Designing a minibinder against lactoylglutathione lyase

This site on lactoylglutathione lyase poses a problem of mixed chemistry. Its strands and loops display aromatic and aliphatic side chains among histidines and charged groups, so a binder must cover greasy surface while accommodating polar neighbors. The starting binder has 65 residues and meets the site with two helices.

Target sequence: MINKIHKIGIVTDNIEDAVDFYTQKLGLKVTERFSNEGDEDYVFLDAGGIILELMPQRTMGVAPGVHHISFKVDNLGIATQRLREQGVSITKEPIDVGGDTGISLSFFEGPNNLNLQLYSREERTT

Starting binder sequence: MTEEEEDEERRRRMEASLRRLQRELRDYKEELKKSGDEESRKEIQLSIYVVRSQISEIRREIRRL

Here is the predicted structure of the unmutated complex.
């Protein structure tokens, strides 16, 4: 069911300090960086093929720390249904990201109310 | 339609979806400022988390074009 970890989201109270740490101390590379209107930047780093997403506390409104883990699956609907059948708390039913991206997400809780996601991306056919 | 024309249409659709999601995020952030009780704040924070996840994925897809 689970193929790999797609992304780990980390909330930080200081984006630039965190970026400095992961790039200068750990040698990771920033792959993308963007902000929404009025927001601090969200920063994405590559960690051996896994995405580390640094998220500003001011926008997220939650305590700093590891916030969520996203798992890649082949079929989001099937995987979400299997979790539901096993009694997992689904916090957000499957949604399309939109824009004909082929990306779908669903959201659930792990032990100790850890935020978890399922992620799938359908590749464009030729 | 050429491959370039198809990519341009896909980009426009993604950007339109992104703008809609950004408006939703702004609305949730305003709602959070007005929220007073813990349970309402947790629901709004979940909505922000969900919308942010959508925005992040679609912006990454736009960069692939």
């Amino acid at each position: 069911m689970i193929n790999k970890i797609h992304k780990i989201g980390i909330v930080t109270d200081n984006i630039e300090d965190a970026v400095d740490f992961y790039t200068q101390k750990l040698g990771l590379k920033v792959t993308e960086r963007f902000s929404n209107e009025g927001d601090e930047d969200y920063v994405f780093l590559d960690a051996g093929g896994i995405i580390l997403e640094l998220m500003p506390q001011r926008t997220m409104g939650v305590a700093p720390g590891v916030h969520h883990i996203s798992f890649k699956v082949d079929n989001l609907g099937i995987a979400t249904q299997r979790l539901r059948e096993q009694g997992v708390s689904i916090t957000k039913e499957p949604i399309d990201v939109g824009g004909d991206t082929g990306i779908s997400l669903s959201f659930f809780e792990g032990p100790n109310n850890l935020n978890l996601q399922l992620y799938s991306r359908e590749e464009r056919t030729t | 339609m050429t491959e370039e024309e198809e990519d341009e249409e896909r980009r426009r659709r993604m950007e339109a979806s992104l703008r809609r999601l950004q408006r939703e995020l702004r609305d949730y952030k305003e709602e959070l400022k007005k929220s007073g009780d813990e349970e309402s704040r947790k629901e709004i924070q979940l909505s922000i988390y969900v919308v942010r996840s959508q925005i992040s994925e679609i912006r990454r897809e736009i960069r692939r074009l």

All structures and binding effects here are computed predictions rather than laboratory measurements. Each trial mutates the parent sequence, meaning the best binder so far.

1. Tyrosine 49 to glutamate, with arginine 63 to phenylalanine, is predicted to give about as good a binder as the parent sequence. Tyr49 lies against target His67, His68 and Phe107 and hydrogen-bonds to Gln117, whereas Glu49 only grazes the area. Phe63 keeps the arginine's contact with target Glu32. The contacts do not explain why losing the ring costs so little. Neither mutation is kept.

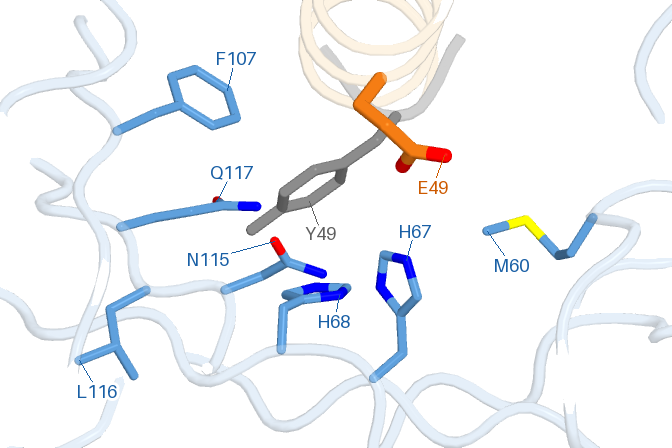
Tyrosine 49 to glutamate, with the old side chain gray, the new one orange, and target residues including His67, Phe107 and Gln117 blue. In every panel, a dashed line is a polar contact in that particular model; the description keeps to bonds found in a majority of the models.

2. For arginine 26 to lysine with arginine 52 to lysine, the predicted binding outcome is a wash. Position 26 loses its salt bridge to target Glu37. Lys52 trades a hydrogen bond to target Tyr42 for a salt bridge to Glu53, but approaches the target's positive Lys7. These effects may cancel, and the parent sequence stands.

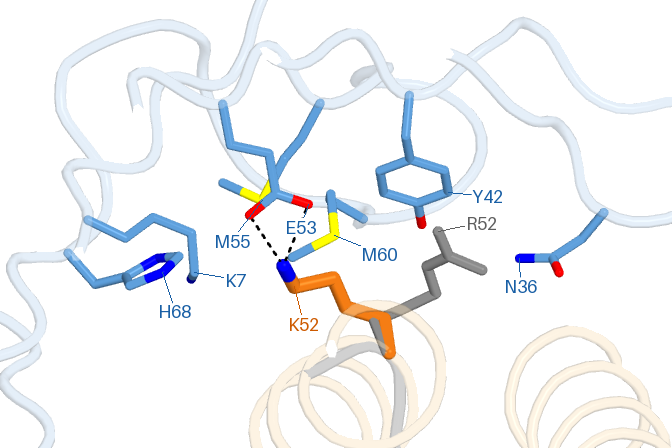
Arginine 52 to lysine, with target Lys7, Tyr42 and Glu53.

3. Methionine 14 to tyrosine, with leucine 46 to phenylalanine, seems to help predicted binding. On the first helix, Tyr14 covers target Gly99 and Thr101 as methionine does. On the second, Phe46 rests against target Thr91, which leucine hardly reaches. Binder Arg13 and Ser17 also gain hydrogen bonds to the target backbone. The rings may make a snugger fit, though this trial cannot separate their contributions. Both are carried forward.

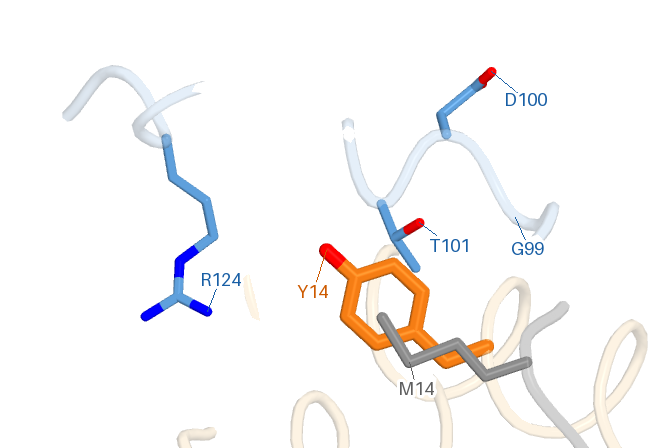
Methionine 14 to tyrosine, with target Gly99 and Thr101.

4. With arginine 60 to serine, modelled binding appears essentially unaffected. The short serine gives up contact with target Ile51, while binder Ser56 gains a hydrogen bond to target Glu53, perhaps compensating. Arg60 stays.

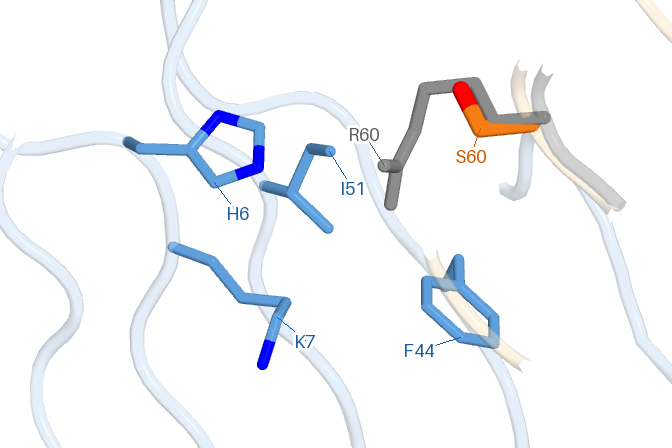
Arginine 60 to serine, with target Phe44 and Ile51.

5. Tyrosine 14 to methionine, with arginine 20 to glutamate, leaves the predicted stability of the complex about the same. Either residue at 14 covers target Gly99 and Thr101, and Glu20 loses only a glancing contact with target Val97 and Gly98. This hints that Phe46 matters more in trial 3, although the mutation at 20 clouds the comparison. Neither change is kept.

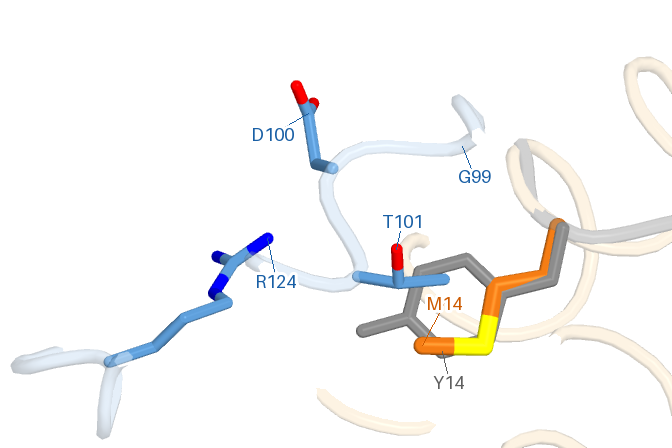
Tyrosine 14 to methionine, with target Gly99 and Thr101.

6. In this model, glutamate 61 to glutamine leaves the binder no better or worse at binding. The salt bridge to target Arg121 becomes a hydrogen bond, and contact persists with target Ile103 but not Thr101. A neutral polar group apparently suffices here. The parent sequence retains Glu61.

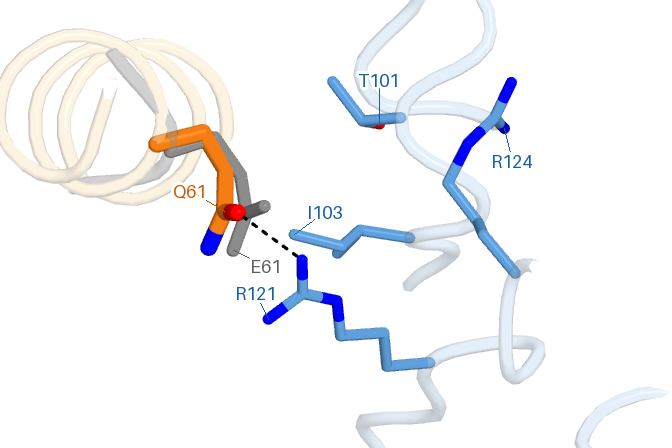
Glutamate 61 to glutamine, with target Ile103 and Arg121.

7. Serine 53 to tyrosine, with isoleucine 58 to tryptophan, is predicted to give a far weaker binder than the parent sequence. Ser53 sits against target Phe107 and hydrogen-bonds to Gln117, while Ile58 meets target Val97 and Thr101. The variant cannot be placed reliably, so its contacts are unknown. One or both large rings may crowd the second helix off the surface. Both are discarded.

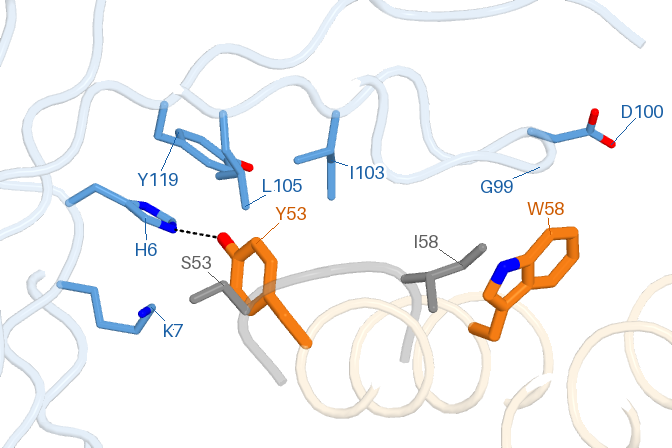
Serine 53 to tyrosine and isoleucine 58 to tryptophan, with target Ile103, Leu105 and Tyr119.

8. For glutamate 57 to lysine, the computed binding outcome is a large loss. Both side chains hydrogen-bond to target His6 and lie against Val97, Ile103 and Tyr119, but lysine brings a positive charge close to target Lys7. Repulsion in these partly nonpolar surroundings is a likely cause, so similar contacts can conceal quite different chemistry. Glu57 stays.

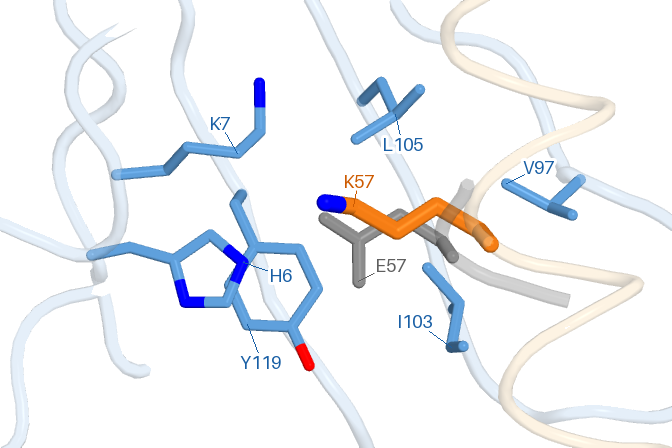
Glutamate 57 to lysine, with target His6, Lys7 and Tyr119.

9. Arginine 63 to leucine seems neutral for predicted binding. A salt bridge to target Glu32 gives way to simple contact with that residue. The ion pair may be worth little, as is common where water competes for the charges. Leucine is not adopted.

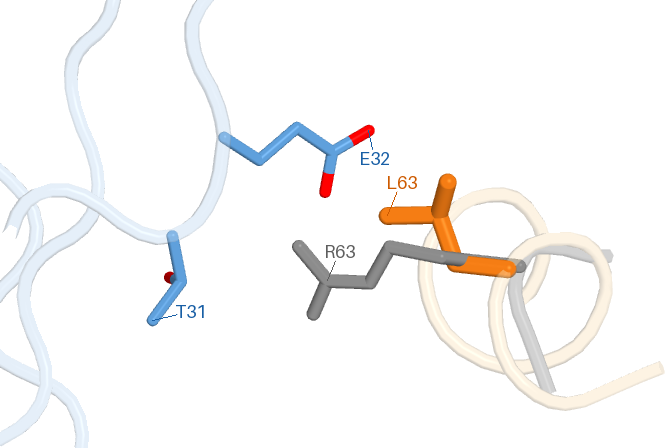
Arginine 63 to leucine, with target Thr31 and Glu32.

10. With arginine 59 to tyrosine, modelled binding appears enhanced. Arginine leans on target Phe34 alone, whereas tyrosine reaches both Phe34 and Tyr42, plausibly because a ring suits this aromatic patch. Elsewhere, binder Leu25 and Lys29 engage target Glu40, and binder Ile48 meets target Thr59. The mutation is made alone, so the gain can be assigned to it. Tyr59 joins the parent sequence.

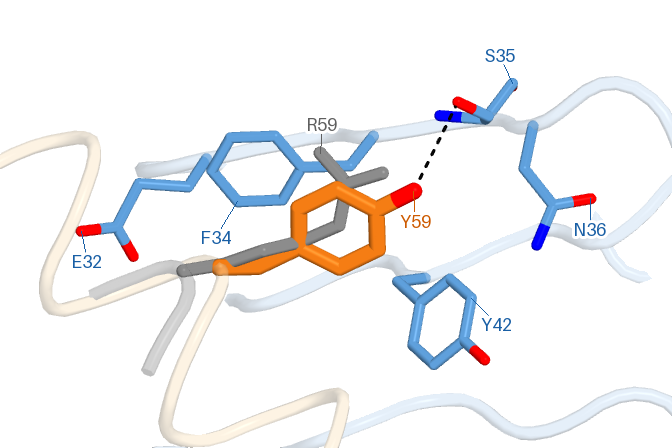
Arginine 59 to tyrosine, with target Phe34 and Tyr42.

11. Arginine 10 to tyrosine, with arginine 60 to phenylalanine, is predicted to destabilize the complex. Tyr10 still touches target Arg124 and removes a like-charge pairing. Phe60 keeps target Ile51 and adds His6, but loses Phe44 and a salt bridge to Glu32. Binder Arg13 and Tyr14 also let go of target Gly99. Since serine is tolerated at 60 in trial 4, the lost bridge alone is a doubtful explanation. Both mutations are dropped.

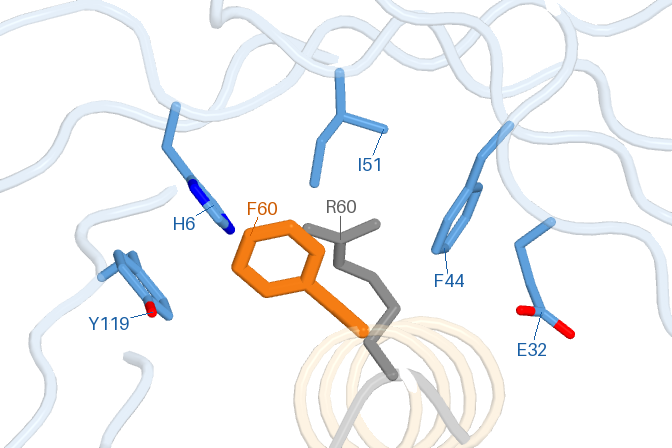
Arginine 60 to phenylalanine, with target His6, Glu32, Phe44 and Ile51.

12. In this model, isoleucine 48 to tyrosine with glutamate 57 to valine leaves the binder worse at binding. Tyr48 keeps contact with target Thr59 and Met60 and adds a hydrogen bond to the threonine. Val57 still meets target Val97 and Ile103 but loses Tyr119 and the His6 hydrogen bond. Valine is the likelier cause, though it is not tested alone. Neither is kept.

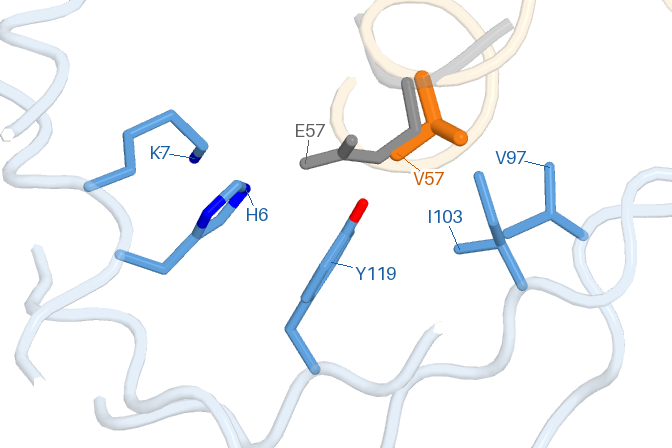
Glutamate 57 to valine, with target His6, Val97, Ile103 and Tyr119.

13. Versus the parent sequence, the glutamate 57 to aspartate variant is expected to be a far weaker binder. Aspartate preserves the charge and the contacts with target Val97, Ile103 and Tyr119, but is one methylene shorter and loses the hydrogen bond to His6. Salt bridges to target Glu40 also disappear. Taken with lysine and valine, this suggests that position 57 needs both reach and a suitable charge. Glu57 remains.

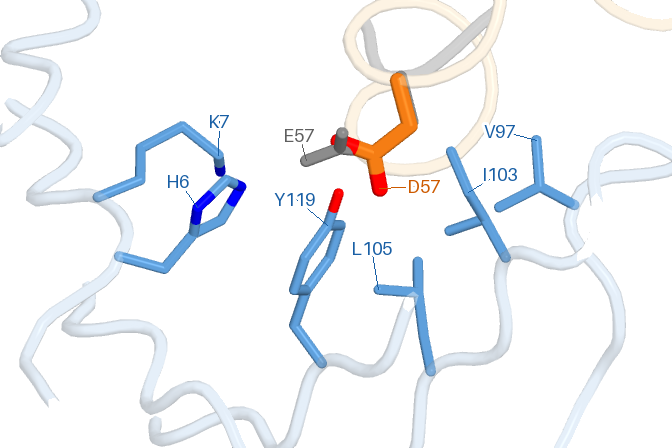
Glutamate 57 to aspartate, with target His6, Lys7 and Tyr119.

14. For leucine 32 to asparagine, the predicted binding outcome is a draw. Neither side chain at this first-helix position holds a lasting contact with the target, which probably explains the indifference. Leu32 stays.

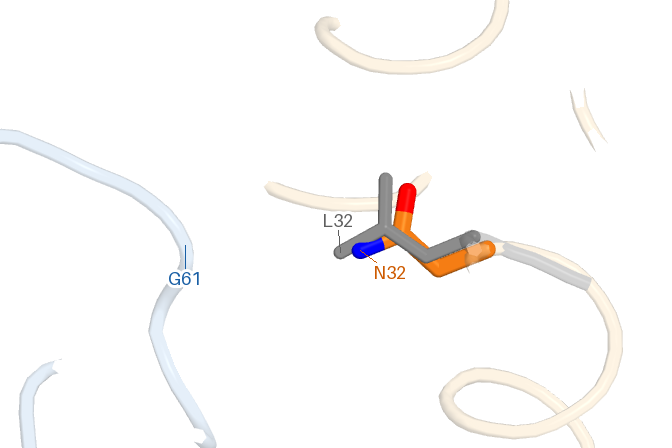
Leucine 32 to asparagine, with target Gly61.

15. Glutamine 54 to phenylalanine seems to make little difference to computed binding. The ring keeps contact with target Ile95 and Val97 and adds Leu105 and Phe107, but forfeits a hydrogen bond to the backbone of target Asp96. The extra nonpolar contact may just repay that loss. Gln54 is retained.

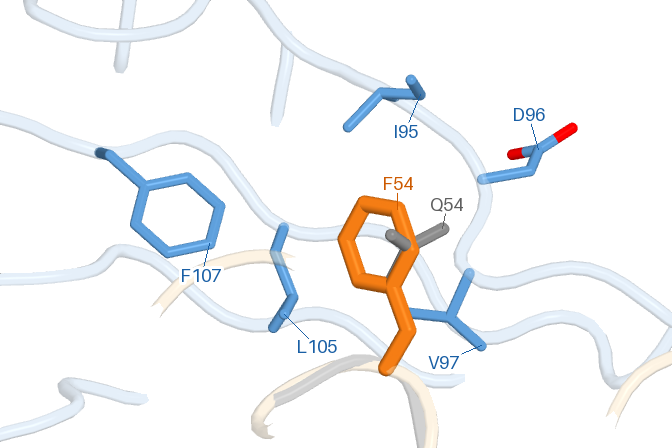
Glutamine 54 to phenylalanine, with target Ile95, Asp96, Leu105 and Phe107.

16. With glutamine 22 to arginine, modelled binding appears largely unchanged. Both side chains merely brush target Asn36, and new hydrogen bonds elsewhere bring no evident benefit. The parent sequence stands.

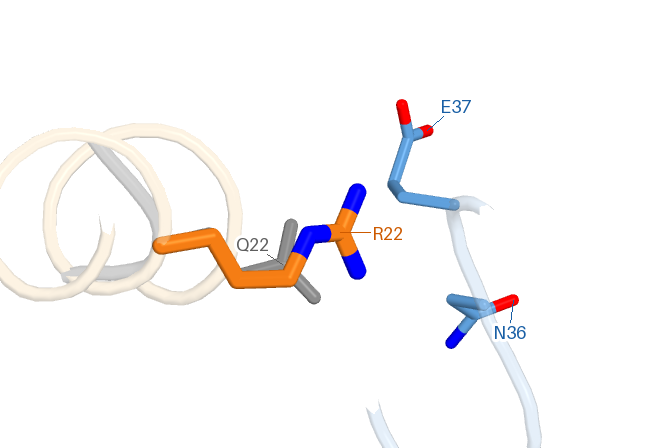
Glutamine 22 to arginine, with target Asn36 and Glu37.

The best design overall carries methionine 14 to tyrosine, leucine 46 to phenylalanine and arginine 59 to tyrosine. It is predicted to bind better than the starting binder, and its interface is modelled with confidence.

Final binder sequence: MTEEEEDEERRRRYEASLRRLQRELRDYKEELKKSGDEESRKEIQFSIYVVRSQISEIYREIRRL

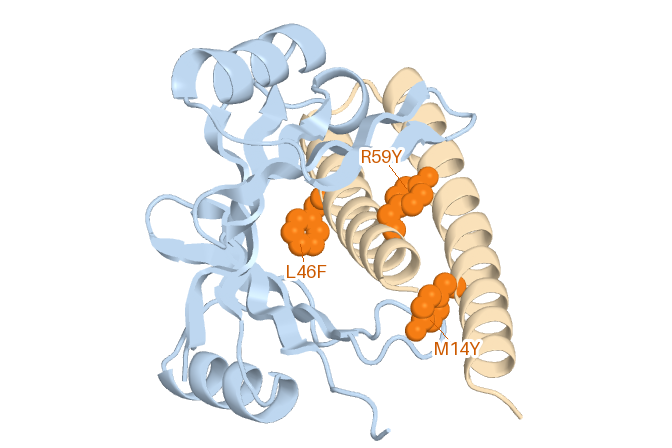
The final complex, with the target pale blue, the binder pale orange and the side chains that differ from the start as orange spheres.

The predictions favor an interface carried mainly by the binder's second helix. Its clearest preference is glutamate at 57, long enough to reach target His6 and compatible with nearby Lys7. Tyrosine is favored at 59, against target Phe34 and Tyr42. Phe46, beside target Thr91, is favored together with Tyr14, although methionine may serve equally at 14. Binder positions 22, 32, 54, 61 and 63 tolerate the replacements tried, and even the well-connected Tyr49 seems replaceable in the pairing tested. The predictions argue against shortening Glu57 or reversing its charge, against combining Tyr10 with Phe60, and against putting bulky rings at both 53 and 58, where small serine and aliphatic isoleucine fare much better.